Interviewer: The target is alpha-latrotoxin-associated low molecular weight protein-2, from Latrodectus tredecimguttatus: QDSLDPAEFGCADDVNQAELLKNNDICLQCEDLHKEGVVFSLCKTNCFTTEYFQHCVKDLEEAKKEPPE

The starting binder is a nanobody: EVQLVESGGGVVQPGGSLRLSCAASGFTISDYYLYWYRQAAGIERELIASIGDSGSTHYVDSVKGRFTISRDNSENTMYLQMNSLRAEDTGLYYCAALLFRYHPDYRAYWGQGTLVTVSS

Predicted complex (target, then binder):
């Protein structure tokens, strides 16, 4: 999306759109990593301020290290 | 075998209360994030409450103040206390467990659901 509605994320109306788009993308990648739709919902909660978002950032960092196969 | 089994659903009048349970077997819930979802007929399943491995909770606005999620790691069970029930709370209630520590082989676990009907 080219712009996002801050209210859909629990954010203030004047939130930085570039930051909103960046964090939304982090949550989408996290959902794709875990293959579960609940992940996006939790990651975006309360304007990305919960522990779900922080865990998503950590999991994406771990996934960049080649996972064992 | 890994299972999540919901129980406690039933028929209740508006304004009533129900307590749902989600019992886990085949794994321990201690490190898992736990969720309650509900699904009304013809609508996509919606998240209504979550509880993290640290005990922090989150609710959607439509249930906030009426529903309370809790976990008891020693009983390997999660609960949802539902008060002041409304007709729009009618639906199939699911529990789910997700581990937020990356591992290429892990999976989320889902229960089969328990039916809650709020009607006069």
């Amino acid at each position: 999306q080219d712009s996002l509605d801050p209210a859909e994320f629990g954010c203030a109306d004047d939130v930085n759109q570039a930051e909103l788009l960046k964090n939304n993308d982090i949550c989408l990648q996290c959902e794709d990593l875990h293959k579960e739709g609940v992940v996006f919902s939790l990651c975006k909660t309360n304007c990305f301020t919960t522990e779900y978002f922080q865990h998503c950032v950590k999991d994406l960092e771990e996934a960049k290290k080649e996972p064992p196969e | 075998e890994v299972q999540l089994v919901e129980s406690g659903g039933g028929v209740v009048q508006p304004g009533g209360s129900l307590r749902l349970s989600c019992a886990a077997s085949g794994f321990t819930i201690s490190d898992y994030y736990l969720y309650w979802y509900r699904q009304a007929a013809g609508i996509e399943r919606e998240l209504i409450a979550s509880i993290g491995d640290s005990g922090s909770t989150h609710y959607v606005d439509s249930v906030k103040g009426r529903f309370t999620i809790s976990r008891d790691n020693s009983e390997n069970t999660m609960y949802l206390q539902m008060n002041s029930l409304r007709a729009e709370d009618t639906g199939l209630y699911y529990c789910a467990a997700l581990l937020f520590r990356y591992h290429p082989d892990y999976r989320a676990y889902w229960g089969q659901g328990t039916l809650v009907t709020v009607s006069s």

How does it sit on the target?

Designer: It has no reliably predicted placement. Every structure and outcome here is computed, and none comes from an experiment. Residues are numbered sequentially along each chain, not by an antibody scheme.

Interviewer: The binder's F100, in CDR3, therefore has no known partner. What does F100->W do to affinity?

Designer: It probably reduces predicted affinity. The larger ring leaves the placement uncertain, so no contact explains the result. The starting design remains our reference, the best so far, on which each mutant is built.

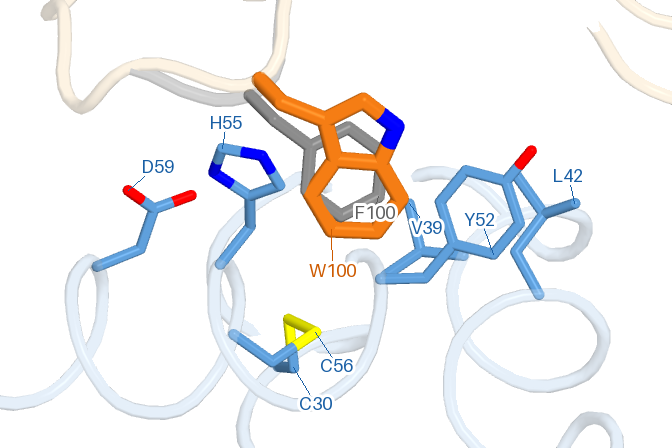
F100->W, with the old side chain gray, the new one orange, and target residues including V39, Y52 and D59 blue. Here and below, any dashes link polar atoms that lie close in one sampled model; the discussion ignores those that don't recur across predictions.

Interviewer: Should I expect a boost from S56->R + F100->W + P104->R + Y106->N, at CDR2 and CDR3 positions with no established contacts?

Designer: No, expect about the same binding. Even with added positive charge against an acidic target, the binder finds no clear seat. The reference stays.

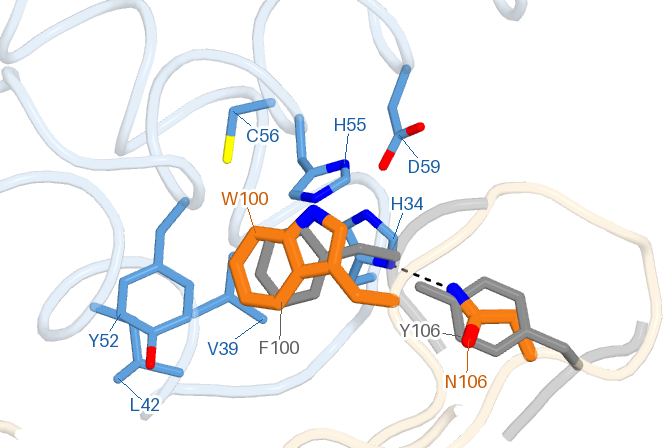
F100->W and Y106->N, with target residues including H34, V39 and D59.

Interviewer: How would Y106->T alone change engagement with the target?

Designer: It weakens predicted engagement, so it is dropped. A small polar side chain replaces an aromatic one, but neither version is placed well enough to say what is lost.

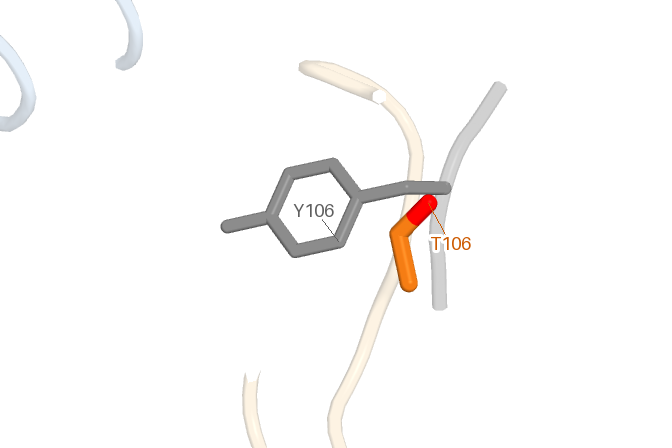
Y106->T, with the old binder laid onto the new pose and no target residue near enough to draw.

Interviewer: Still without contacts to go on, what does T57->P + F100->W + H103->R + P104->R do to affinity?

Designer: It raises predicted affinity, and this mutant becomes the reference. A defined pose emerges. The binder's W100 rests against target H34, V39, Y52, H55 and C56 and hydrogen-bonds to D59. Its R103 hydrogen-bonds to the backbone of target E66, while P57 and R104 make no consistent contact.

Tryptophan plausibly suits this patch because it combines a broad nonpolar face with an NH donor. Yet it brings no gain in the earlier mutants, so any benefit seems to depend on its company. The credit belongs to the set.

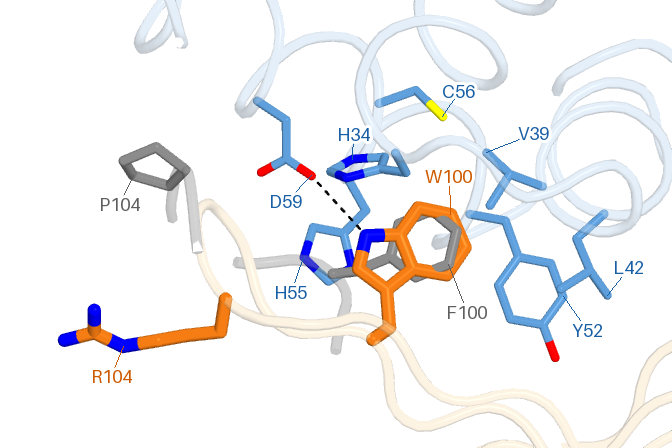
F100->W and P104->R, with target residues including H34, Y52, H55 and D59.

Interviewer: In CDR2, H58 now lies against target T50 and Y52 and hydrogen-bonds to E51. Should I expect H58->S to boost binding?

Designer: No, expect a decline. The placement becomes uncertain again. Serine is probably too short to supply the ring's packing and hydrogen bond together, and H58 stays.

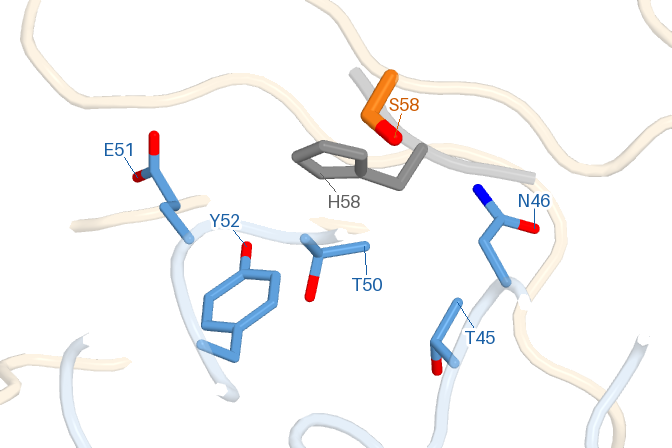
H58->S, with target residues including T50, E51 and Y52.

Interviewer: Besides those H58 contacts, the binder's R103 bonds to the backbone of target E66, its Y106 leans on target H34, and its L99 has no regular partner. How would H58->F + L99->R + R103->N + Y106->L change engagement?

Designer: It weakens modelled engagement, and none of it is kept. No dependable pose remains. Phenylalanine cannot make histidine's side-chain hydrogen bonds, which may matter, but any of the replacements could be responsible.

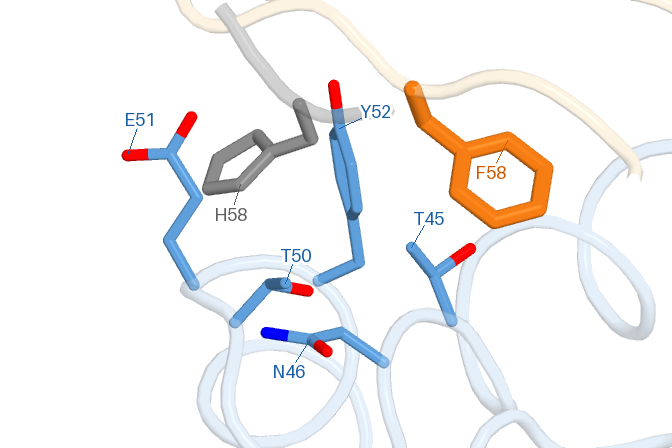
H58->F, with target residues including N46, E51 and Y52.

Interviewer: The binder's S56 only grazes target E51. What does S56->R do to affinity?

Designer: It leaves predicted affinity about where it is, so S56 stays. Arginine also just brushes E51, despite the opposite charge. Elsewhere, binder R103 gains a salt bridge to target E66, with no evident net benefit.

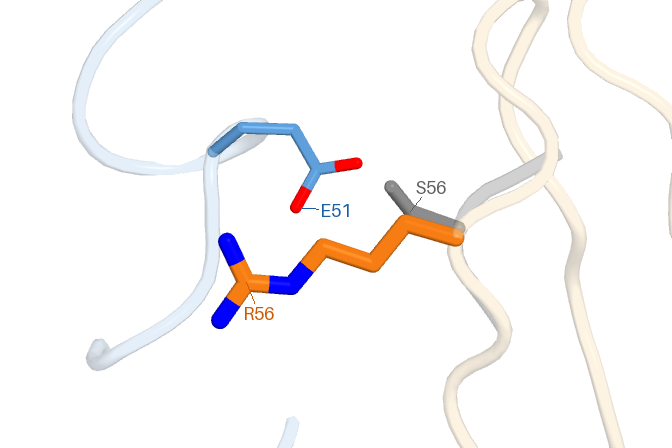
S56->R, with target E51.

Interviewer: Back to the binder's Y106, resting on target H34. Should I expect Y106->M to boost binding?

Designer: Yes, a large boost is predicted, making this the new reference. M106 contacts both H34 and V39 on the target. Binder W100 trades its packing against target H34 and Y52 for C30, and binder R103 forms the salt bridge to E66.

A flexible, unbranched side chain probably fits this partly nonpolar surface better than a rigid ring, letting the loop settle. Simply removing tyrosine may not suffice, since mutants carrying threonine, asparagine or leucine here show no gain, though their backgrounds differ.

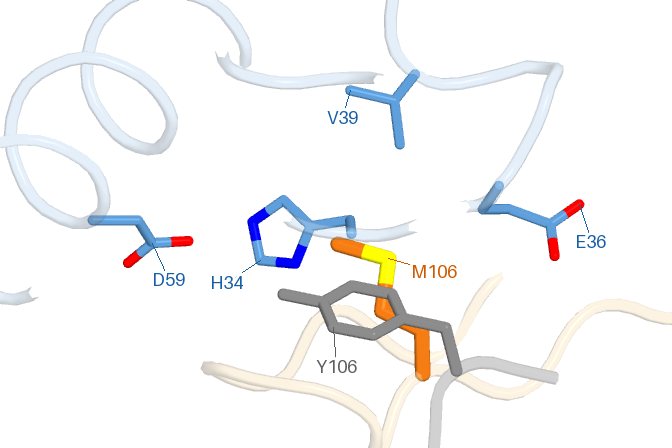
Y106->M, with target H34, E36, V39 and D59.

Interviewer: The binder's W100 now sits against target C30, V39, H55 and C56, still bonded to D59. How would W100->L change engagement?

Designer: It greatly weakens predicted engagement, and the binder loses its defined position. Leucine is hydrophobic too, but smaller and without a side-chain donor, which suggests that this pose needs the indole's breadth, its hydrogen bond, or both. W100 stays.

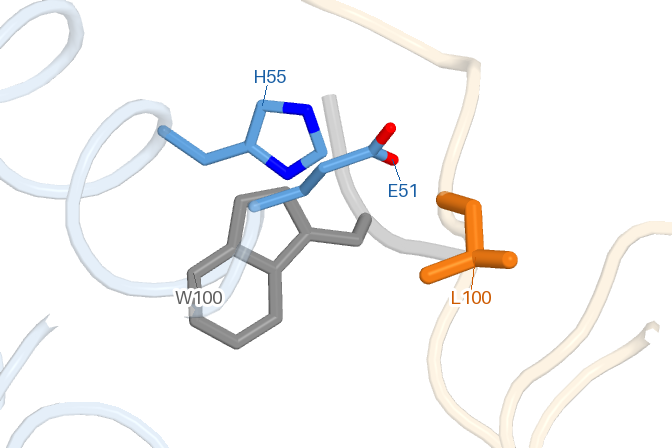
W100->L, with the old binder laid onto the new pose and target E51 and H55 drawn.

Interviewer: In CDR3, Y102 lies along target D59, E62 and A63, hydrogen-bonding to the backbone of the latter two. What does Y102->R do to affinity?

Designer: Computed affinity hardly moves, so the reference keeps tyrosine. R102 makes salt bridges with target E62 and E66. Binder W100 regains target Y52, and binder R103 reaches target L33 and the backbone of P67, but binder M106 loses target V39. Charge pairing seems roughly to repay what is given up.

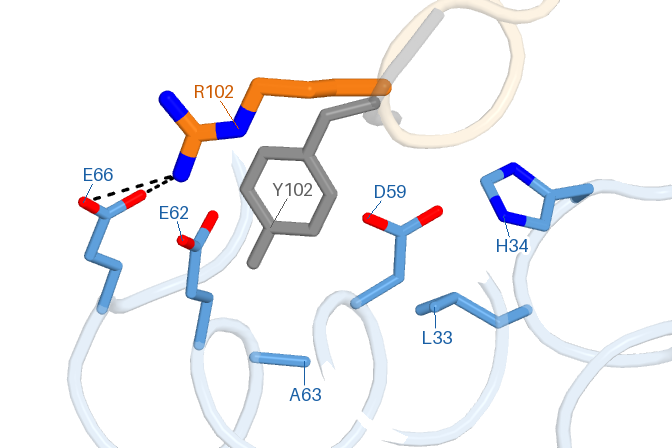
Y102->R, with target residues including D59, E62, A63 and E66.

Interviewer: In CDR2, Y59 has only glancing contact with target N46. Should I expect Y59->T to boost binding?

Designer: Yes, a slight boost is predicted, and T59 joins the reference. It too just skims N46. Elsewhere, binder W100 recovers target H34, while binder Y33 stops packing against target H55. The local contacts don't explain the gain, which may reflect a small shift in seating.

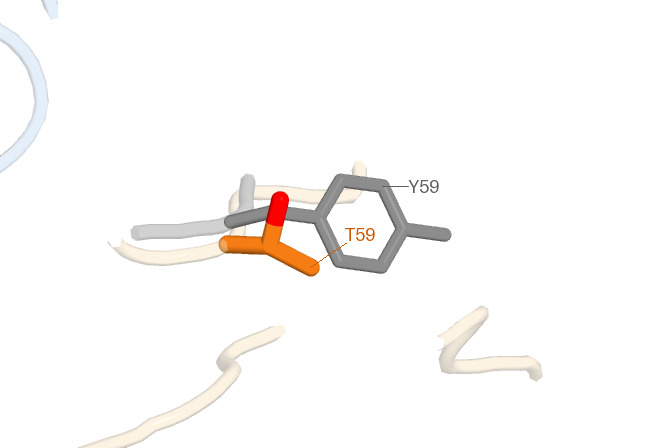
Y59->T, with no target residue near enough to draw.

Interviewer: The binder's S56 is still at the fringe of target E51. How would S56->K change engagement?

Designer: It leaves predicted engagement essentially unchanged and is not kept. Lysine scarcely meets E51. The backbone of binder G52 gains a hydrogen bond to target Y52, while binder Y102 loses one to target E66. As with arginine, a nearby opposite charge apparently offers little without a real pairing.

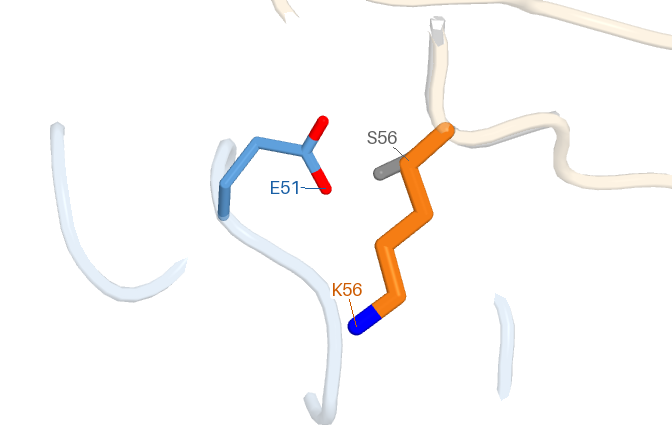
S56->K, with target E51.

Interviewer: The binder's W100 is nestled among target C30, H34, V39, H55, C56 and D59. Its R103 pairs with target E66, its M106 covers target H34, E36 and V39, and its R104 has no lasting contact. What does W100->F + R103->H + R104->P + M106->Y do to affinity?

Designer: It sharply reduces predicted affinity, so the reference stands. This restores the starting CDR3, and the placement is again unresolved. P57 and T59 apparently cannot hold the pose without the altered loop, though the individual reversions aren't separated here.

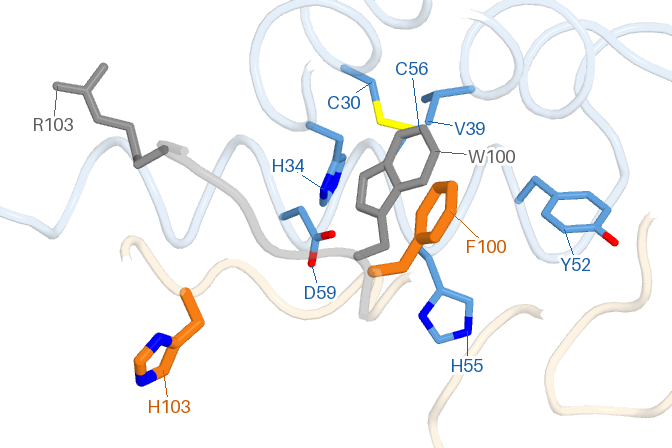
W100->F and R103->H, with the old binder laid onto the new pose and target residues including H34, H55 and D59.

Interviewer: The binder's H58 hydrogen-bonds to target N46 and E51 and presses against T50, E51 and Y52. Should I expect H58->R to boost binding?

Designer: No, expect a steep decline, with no trustworthy pose. Arginine could in principle pair with E51, but its length probably suits the site poorly. Taken with the serine mutant, this suggests that a compact polar ring matters more than charge. H58 stays.

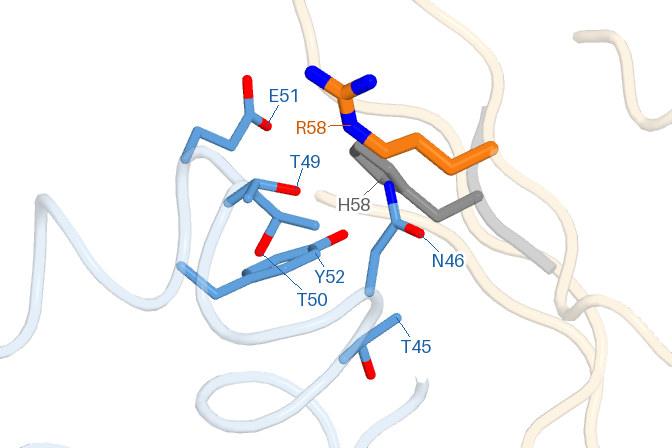
H58->R, with target residues including N46, T50, E51 and Y52.

Interviewer: Which design comes out best overall?

Designer: The one carrying T57->P + Y59->T + F100->W + H103->R + P104->R + Y106->M: EVQLVESGGGVVQPGGSLRLSCAASGFTISDYYLYWYRQAAGIERELIASIGDSGSPHTVDSVKGRFTISRDNSENTMYLQMNSLRAEDTGLYYCAALLWRYRRDMRAYWGQGTLVTVSS

It is predicted to bind far better than the start, with moderate confidence in its interface.

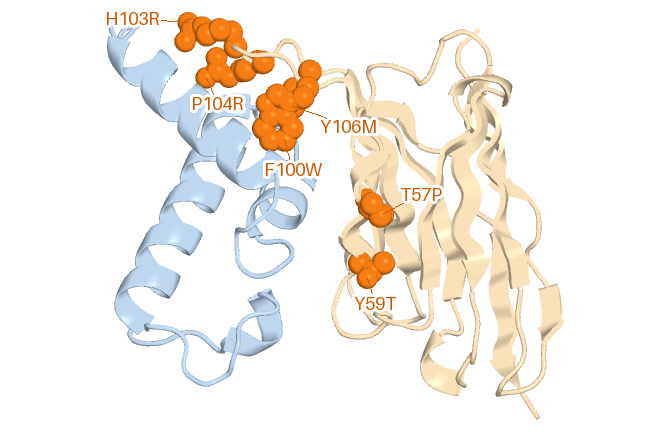
The final complex, with the target pale blue, the binder pale orange, and side chains that differ from the start as orange spheres.

Interviewer: What does this target want from a binder?

Designer: The predictions favor a CDR3 that fits against the target's helices. That means tryptophan at 100, packing broadly and bonding to target H55 and D59, and flexible methionine at 106, over target H34, E36 and V39. Arginine at 103 pairs with target E66, although its contribution is never isolated, and 102 accepts tyrosine or arginine beside that acidic stretch.

In CDR2, they favor histidine at 58, bridging target N46 and E51, and slightly prefer threonine to tyrosine at 59. Other modelled contacts go untested: binder Y33 and S50 meet target Y52, binder Y35 and Y37 meet target V38, and framework L47 and K64 reach target S41, L42 and N46.

They argue against leucine at 100, serine or arginine at 58, and restoring the original CDR3. Positive charge at 56, on the rim of the interface, brings no predicted gain.